The target is a PAS domain-containing protein from Rhabditida: MPVVKRGLVAPQNTFLENVIRRCNNSDTSFILANAQIVEYPIVYCNDGFAKMVGYSRAEIMQKPCSLSFMHADYSGPEAVRKIQNALDMCQHEQTEIGLRKKNRSLLWLLVHIAPIKNDRNQVVLYLCQFRDITPLKQPLDDENNKDKDALISFVL

The starting design is a 93-residue minibinder: GLSNAEIEEIFEEQLAELDVLEKRFEDPNLSDRQLYRLIKATQAAQDKVVAPDVKDPDLKKERKEVIEQFNDLIIAILKRIQSKGGDADAWKN

Folding the sequences together gives this model.
């Protein structure tokens, strides 16, 4: 591994600075969560994430970073399990999951979970990055007005 | 909308709140719950800076500079959380 201060890899203490400054000025969506508290509560979310999910940043803070508050019948138990396992085992993970926005519309996310360590090699935070892949996952019919609560209507 | 003067008053009000939050952060012994509350309060104040519709280019530049001051505090708090991690402490309980 290269020496952290000497070039190709930014020091860990500049990593958070780069994430927050760069992501606040872009279309990316991310959260940071406390990896050492049960259910891994969200301790920071950027504006892009809040806009994407339709919740205010205040409503998102302290929620589980697994986004269990946005789970729906179509979220898929396998995706839910993969995310939970990665958090519990302090592992990198990338998976797709279907969620429900605050207005109850369908949201498909590509989720990337990355553990963040301190200088003592302890996992202390999770960086979770999100890409809205809803257009790529839906058939064209699901993009119509029935898509508001269409899946809920089929279940109910 | 708000006038440019009203928008600048919002910036000054939230910068005054930022000064309060920064003073609170000077305590090196804050618990993780207190640090978490500081992040939440800092984001709330920053959101008030972001909320107005700003058309004036000079005011847009000023807002960006104000937003970055809030980001500076958020980063500092997160760095302290990161450096404290792994200790057997109350934030797991």

The site includes a target helix carrying Glu17, Ile20 and Arg21, strand residues Leu32, Val43 and Tyr44, the stretch from Arg57 to Met61, and a loop around Arg120. The binder meets it with its second and third helices and the loop that follows. All structures and binding outcomes here are computed predictions, not laboratory measurements.

## Variant 1: Asp47Leu

Binder Asp47, on helix 2, forms a salt bridge with target Arg57. Is the Asp47Leu variant predicted to be a stronger binder?

Prediction: No, it is weaker than the starting design. Its placement on the target is uncertain, but losing the charge that pairs with Arg57 is a likely cause.

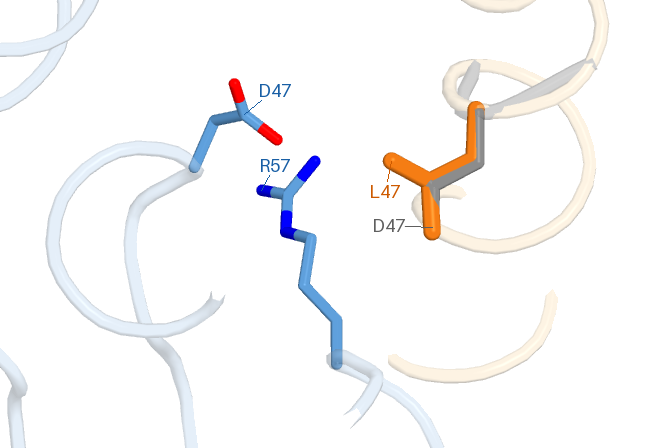
Asp47Leu, overlaid on the earlier pose, with the old side chain gray, the new one orange and target Asp47 and Arg57 blue. The close-ups each come from a single predicted structure, whose polar contacts are dashed; only those that persist from model to model count as bonds in the text.

## Variant 2: Leu78His

Binder Leu78, on helix 3, lightly brushes target Leu16, Ile20, Leu32 and Val43. How does modelled binding shift, if at all, with Leu78His?

Prediction: It shifts sharply downward. No reliable pose emerges. The neighbouring target residues are all hydrophobic, so a polar histidine probably suits them poorly.

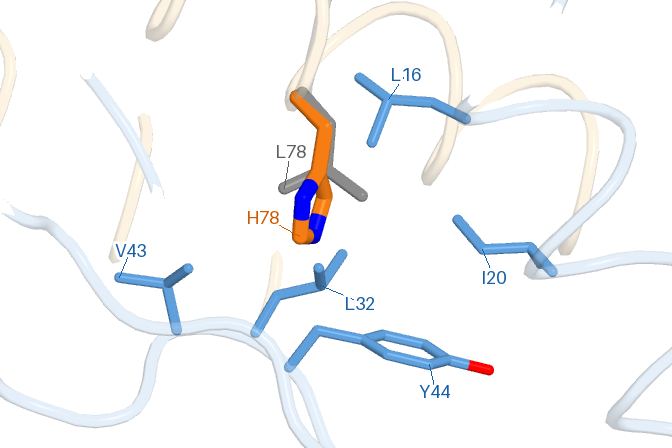
Leu78His, overlaid on the earlier pose, with target Leu16, Ile20, Leu32, Val43 and Tyr44.

## Variant 3: Glu68Phe

Binder Glu68, on helix 3, makes a salt bridge to target Arg21. Following Glu68Phe, how does the binder compare with the best design so far?

Prediction: It binds far worse. The new contacts are unclear, though an uncharged ring cannot keep the salt bridge, which may explain the loss.

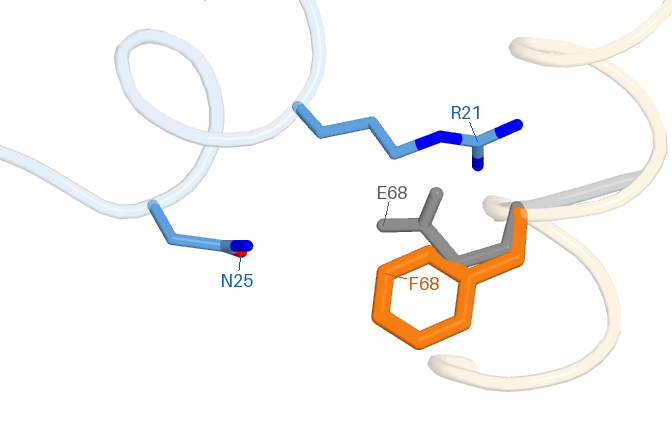
Glu68Phe, overlaid on the earlier pose, with target Arg21 and Asn25.

## Variant 4: Ser83Tyr

Binder Ser83, late in helix 3, hydrogen-bonds through its backbone to target Arg120. Would the Ser83Tyr variant be expected to bind less well?

Prediction: Yes, much less well. The binder cannot be placed with confidence. A backbone bond needs no particular side chain, so the trouble may be tyrosine's bulk.

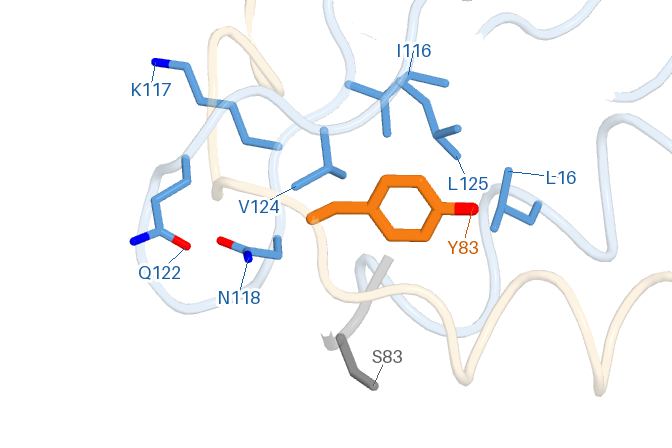
Ser83Tyr, overlaid on the earlier pose, with target residues including Leu16, Ile116, Asn118 and Val124.

## Variant 5: Ile39Arg

Binder Ile39, on helix 2, grazes target Val43 and Met61. Does computed binding rise after Ile39Arg?

Prediction: No, it falls steeply. The pose is unreliable, but a long, charged side chain is plausibly costly to bury beside these nonpolar residues.

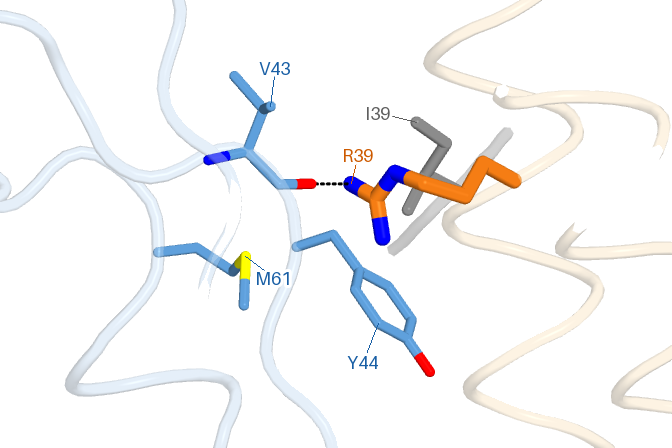
Ile39Arg with target Val43, Tyr44 and Met61.

## Variant 6: Asp72Trp

Binder Asp72, a helical turn from Glu68, also forms a salt bridge with target Arg21. Is Asp72Trp predicted to be affinity-enhancing, affinity-reducing or neutral?

Prediction: Affinity-reducing. Where the tryptophan would sit is uncertain. It deprives Arg21 of an acidic partner and adds bulk, and either could hurt.

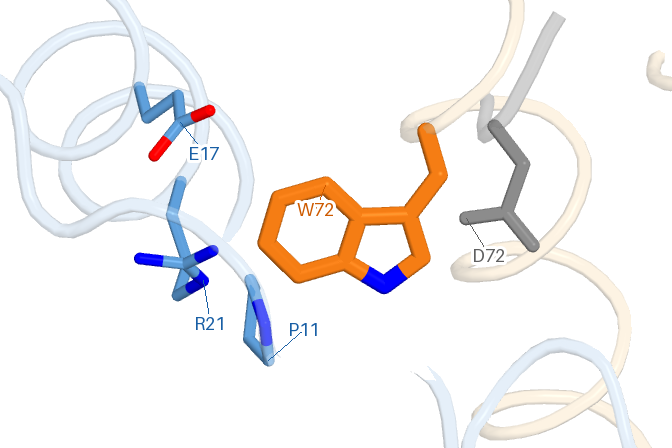
Asp72Trp with target Pro11, Glu17 and Arg21.

## Variant 7: Lys84Trp

Binder Lys84, at the end of helix 3, has only faint contact with target Arg120. Is the Lys84Trp variant modelled as a stronger binder?

Prediction: No, it is much weaker. No dependable pose results, and the old contact does not explain so large a drop.

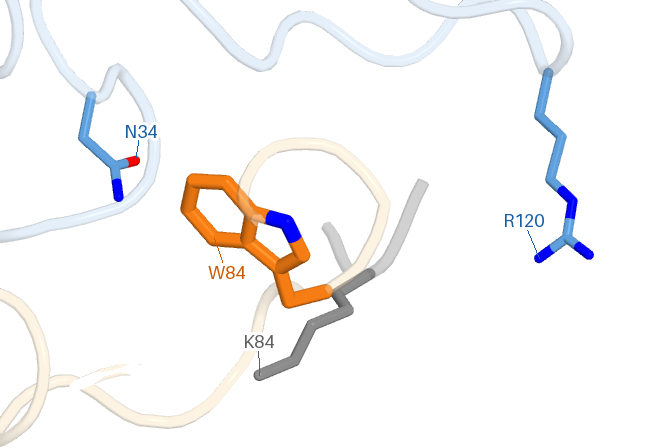
Lys84Trp with target Asn34 and Arg120.

## Variant 8: Val50Lys

Binder Val50, on helix 2, makes no consistent contact with the target. Which way, if any, does predicted binding shift with Val50Lys?

Prediction: It shifts upward, and Val50Lys is carried forward. The longer, positive side chain forms a salt bridge with the target's Asp47, which probably outweighs sitting near the positive target Arg57. Elsewhere, binder Gln43 gains a hydrogen bond to the backbone of target Cys45, while binder Gln46 loses its bond to Arg57.

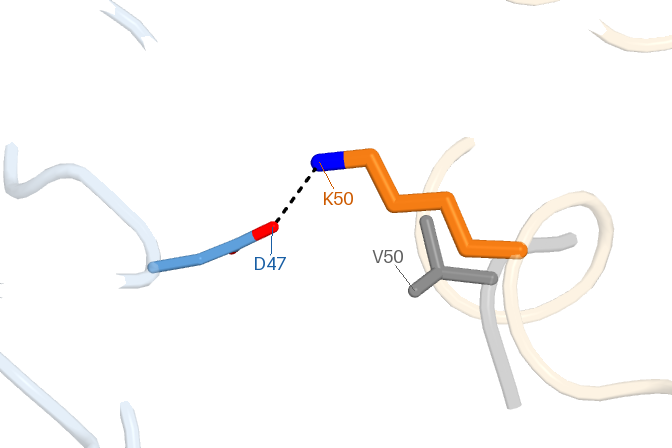
Val50Lys with target Asp47.

## Variant 9: Gln43Glu

Besides bonding to Cys45, binder Gln43 on helix 2 rests against target Tyr44 and Arg57. After Gln43Glu, how does the binder compare with the best design so far?

Prediction: It binds worse. Glu43 forms a salt bridge with Arg57 and contacts target Met61, and binder Gln46 regains its bond. However, the Tyr44 and Cys45 contacts go, as does the packing of binder Leu78 against target Ile20 and Leu32. Unlike glutamine, glutamate cannot donate a hydrogen bond, and the new charge pair apparently does not repay these losses.

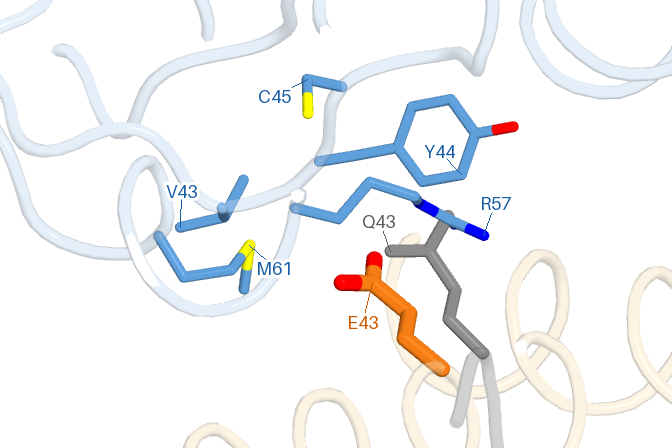
Gln43Glu with target Val43, Tyr44, Cys45, Arg57 and Met61.

## Variant 10: Lys40Tyr

Binder Lys40, on helix 2, only just reaches target Met61. Would the Lys40Tyr variant be expected to bind less well than the best design so far?

Prediction: No, it would bind far better, and Lys40Tyr is kept alongside Val50Lys. The ring lies against target Ala58 and Met61, probably covering this nonpolar patch better than a flexible lysine. The pose also shifts, which may contribute: binder Tyr36 meets target Leu125, the backbone of binder Lys84 bonds to target Arg120, and binder Gln82 leaves target Val124.

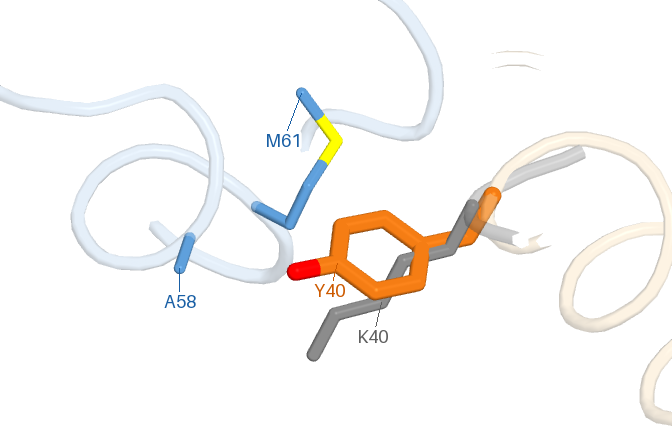
Lys40Tyr with target Ala58 and Met61.

## Variant 11: Tyr36Ile

Binder Tyr36, on helix 2, now nestles against target Asn34, Val43 and Leu125. Does modelled binding rise after Tyr36Ile?

Prediction: No, it falls. Of those partners, isoleucine keeps only Val43, so it is probably too short to span the patch. Contacts gained by binder Lys79, Gln82 and Trp91 do not appear to compensate.

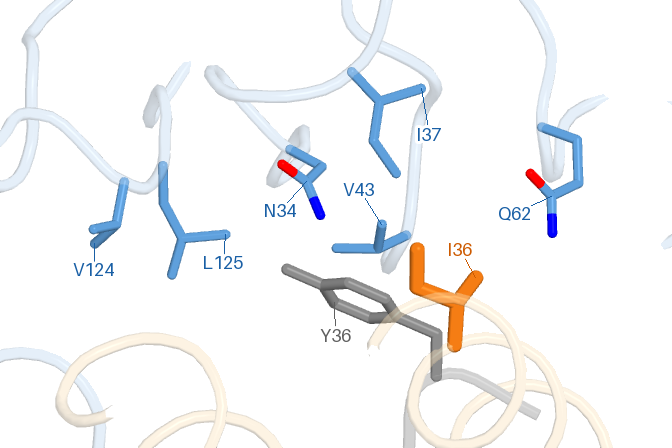
Tyr36Ile with target residues including Asn34, Val43 and Leu125.

## Variant 12: Glu68Trp

Binder Glu68 still pairs with target Arg21 in the best design so far. Should Glu68Trp be classed as enhancing, reducing or neutral for predicted affinity?

Prediction: Affinity-reducing. Tryptophan merely skims target Arg21 and Asn24. As with phenylalanine, a ring seems a poor exchange for the salt bridge.

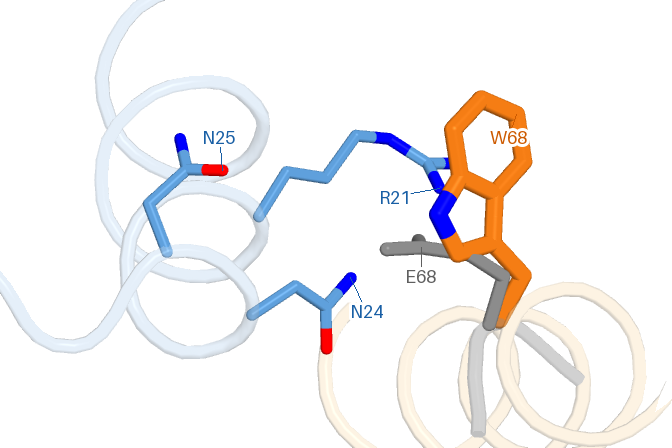
Glu68Trp with target Arg21, Asn24 and Asn25.

## Variant 13: Tyr40Ile

Binder Tyr40 covers target Ala58 and Met61. Is the Tyr40Ile variant predicted to be a stronger binder?

Prediction: No, it is far weaker. Isoleucine keeps Met61 but misses Ala58. Binder Tyr36 trades its contact with target Leu125 for a hydrogen bond to target Asn34, and binder Gln82 returns to target Val124. Hydrophobic character alone seems insufficient at position 40, where the ring's reach probably matters.

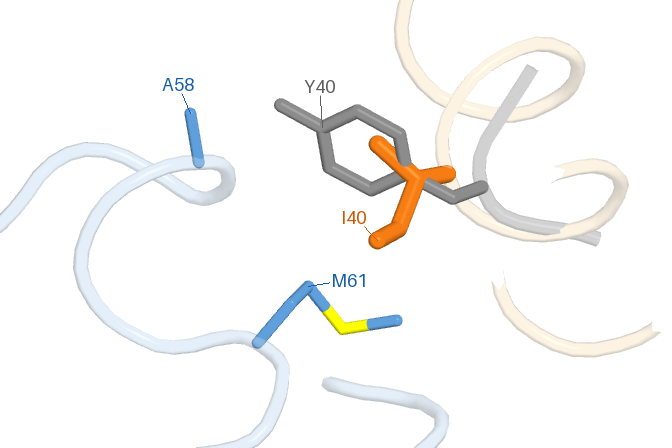
Tyr40Ile with target Ala58 and Met61.

## Variant 14: Asp47Asn

Binder Asp47 pairs with target Arg57 but also lies near the like charge of the target's own Asp47. How does computed binding shift, if at all, with Asp47Asn?

Prediction: It shifts far downward. Asparagine makes only slight contact with either residue. Binder Lys50 is no longer near Arg57, binder Gln82 loses target Leu16, and binder Lys84 loses its bond to target Arg120. Because asparagine is close to aspartate in size, this suggests, as leucine does, that the salt bridge is worth more than relief from repulsion.

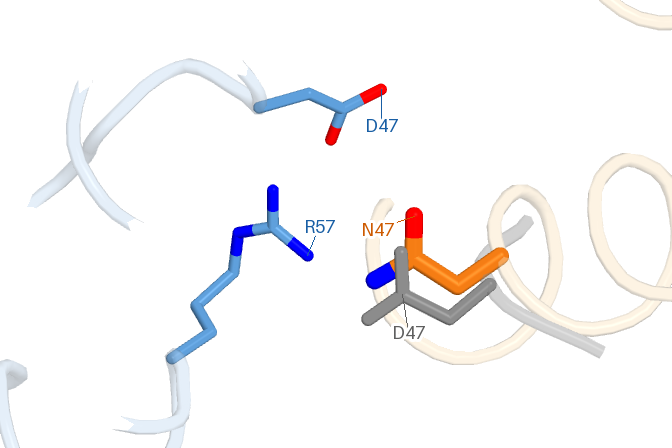
Binder mutation Asp47Asn with target Asp47 and Arg57.

## Variant 15: Tyr36Trp

Binder Tyr36 sits against target Asn34, Val43 and Leu125. Following Tyr36Trp, how does the binder compare with the best design so far?

Prediction: It binds worse. Tryptophan contacts target Pro41 and Val43, and binder Lys84 loses its backbone bond to target Arg120. Like isoleucine, the larger ring gives up Asn34 and Leu125, so fit probably counts for more than size.

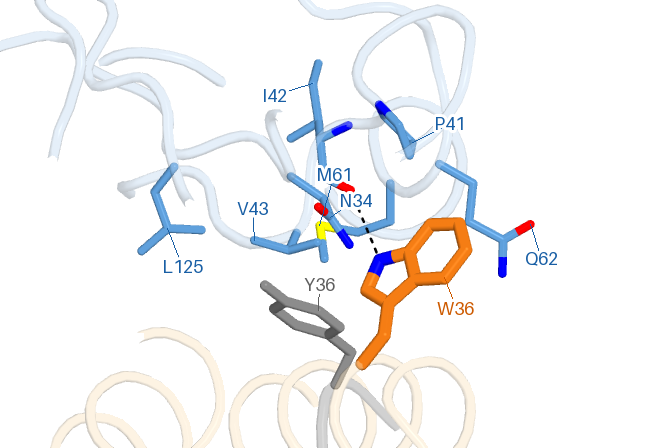
Tyr36Trp with target residues including Asn34, Pro41, Val43 and Leu125.

## Variant 16: Lys92His

Binder Lys92, in the loop after helix 3, has no lasting contact with the target. Would the Lys92His variant be expected to bind less well?

Prediction: No, about as well, and the mutation is not kept. Histidine finds no steady partner either, which likely explains why little changes.

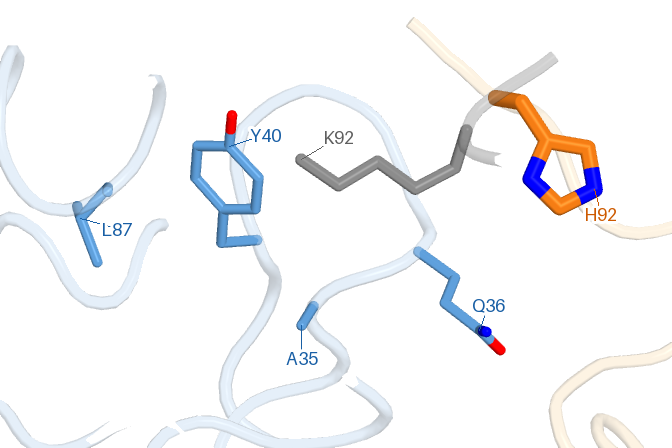
Lys92His with target Ala35, Gln36, Tyr40 and Leu87.

## What the predictions favor

The best design overall is Lys40Tyr+Val50Lys, which has a confidently modelled interface and is predicted to bind far better than the start: GLSNAEIEEIFEEQLAELDVLEKRFEDPNLSDRQLYRLIYATQAAQDKVKAPDVKDPDLKKERKEVIEQFNDLIIAILKRIQSKGGDADAWKN

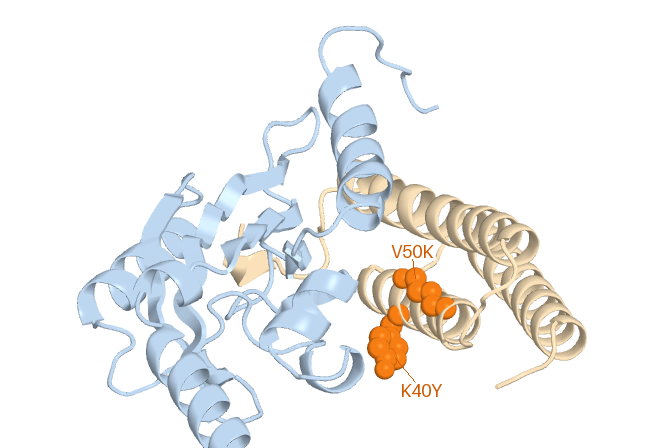
The whole final complex, with the target pale blue, the binder pale orange and the Lys40Tyr+Val50Lys side chains as orange spheres.

On binder helix 2, the predictions favor tyrosine at position 40, over target Ala58 and Met61, and at 36, against target Asn34, Val43 and Leu125. They prefer glutamine at 43, bonded to the backbone of target Cys45. They also favor complementary charges, with aspartate at 47 facing target Arg57 and lysine at 50 facing target Asp47.

On helix 3, they favor acids at 68 and 72 for target Arg21, leucine at 78 beside target Ile20 and Leu32, and keeping Ser83 and Lys84. Binder Asn71, Ile74, Ile75, Lys79 and Gln82 also line the modelled interface, though no variant tests them.

The predictions argue against trading salt bridges for neutral side chains, putting polar or charged groups at nonpolar positions 39 and 78, and adding large rings at 83 or 84. They also caution against assuming that another hydrophobic residue can replace either tyrosine, or that a residue with only light contact is free to change.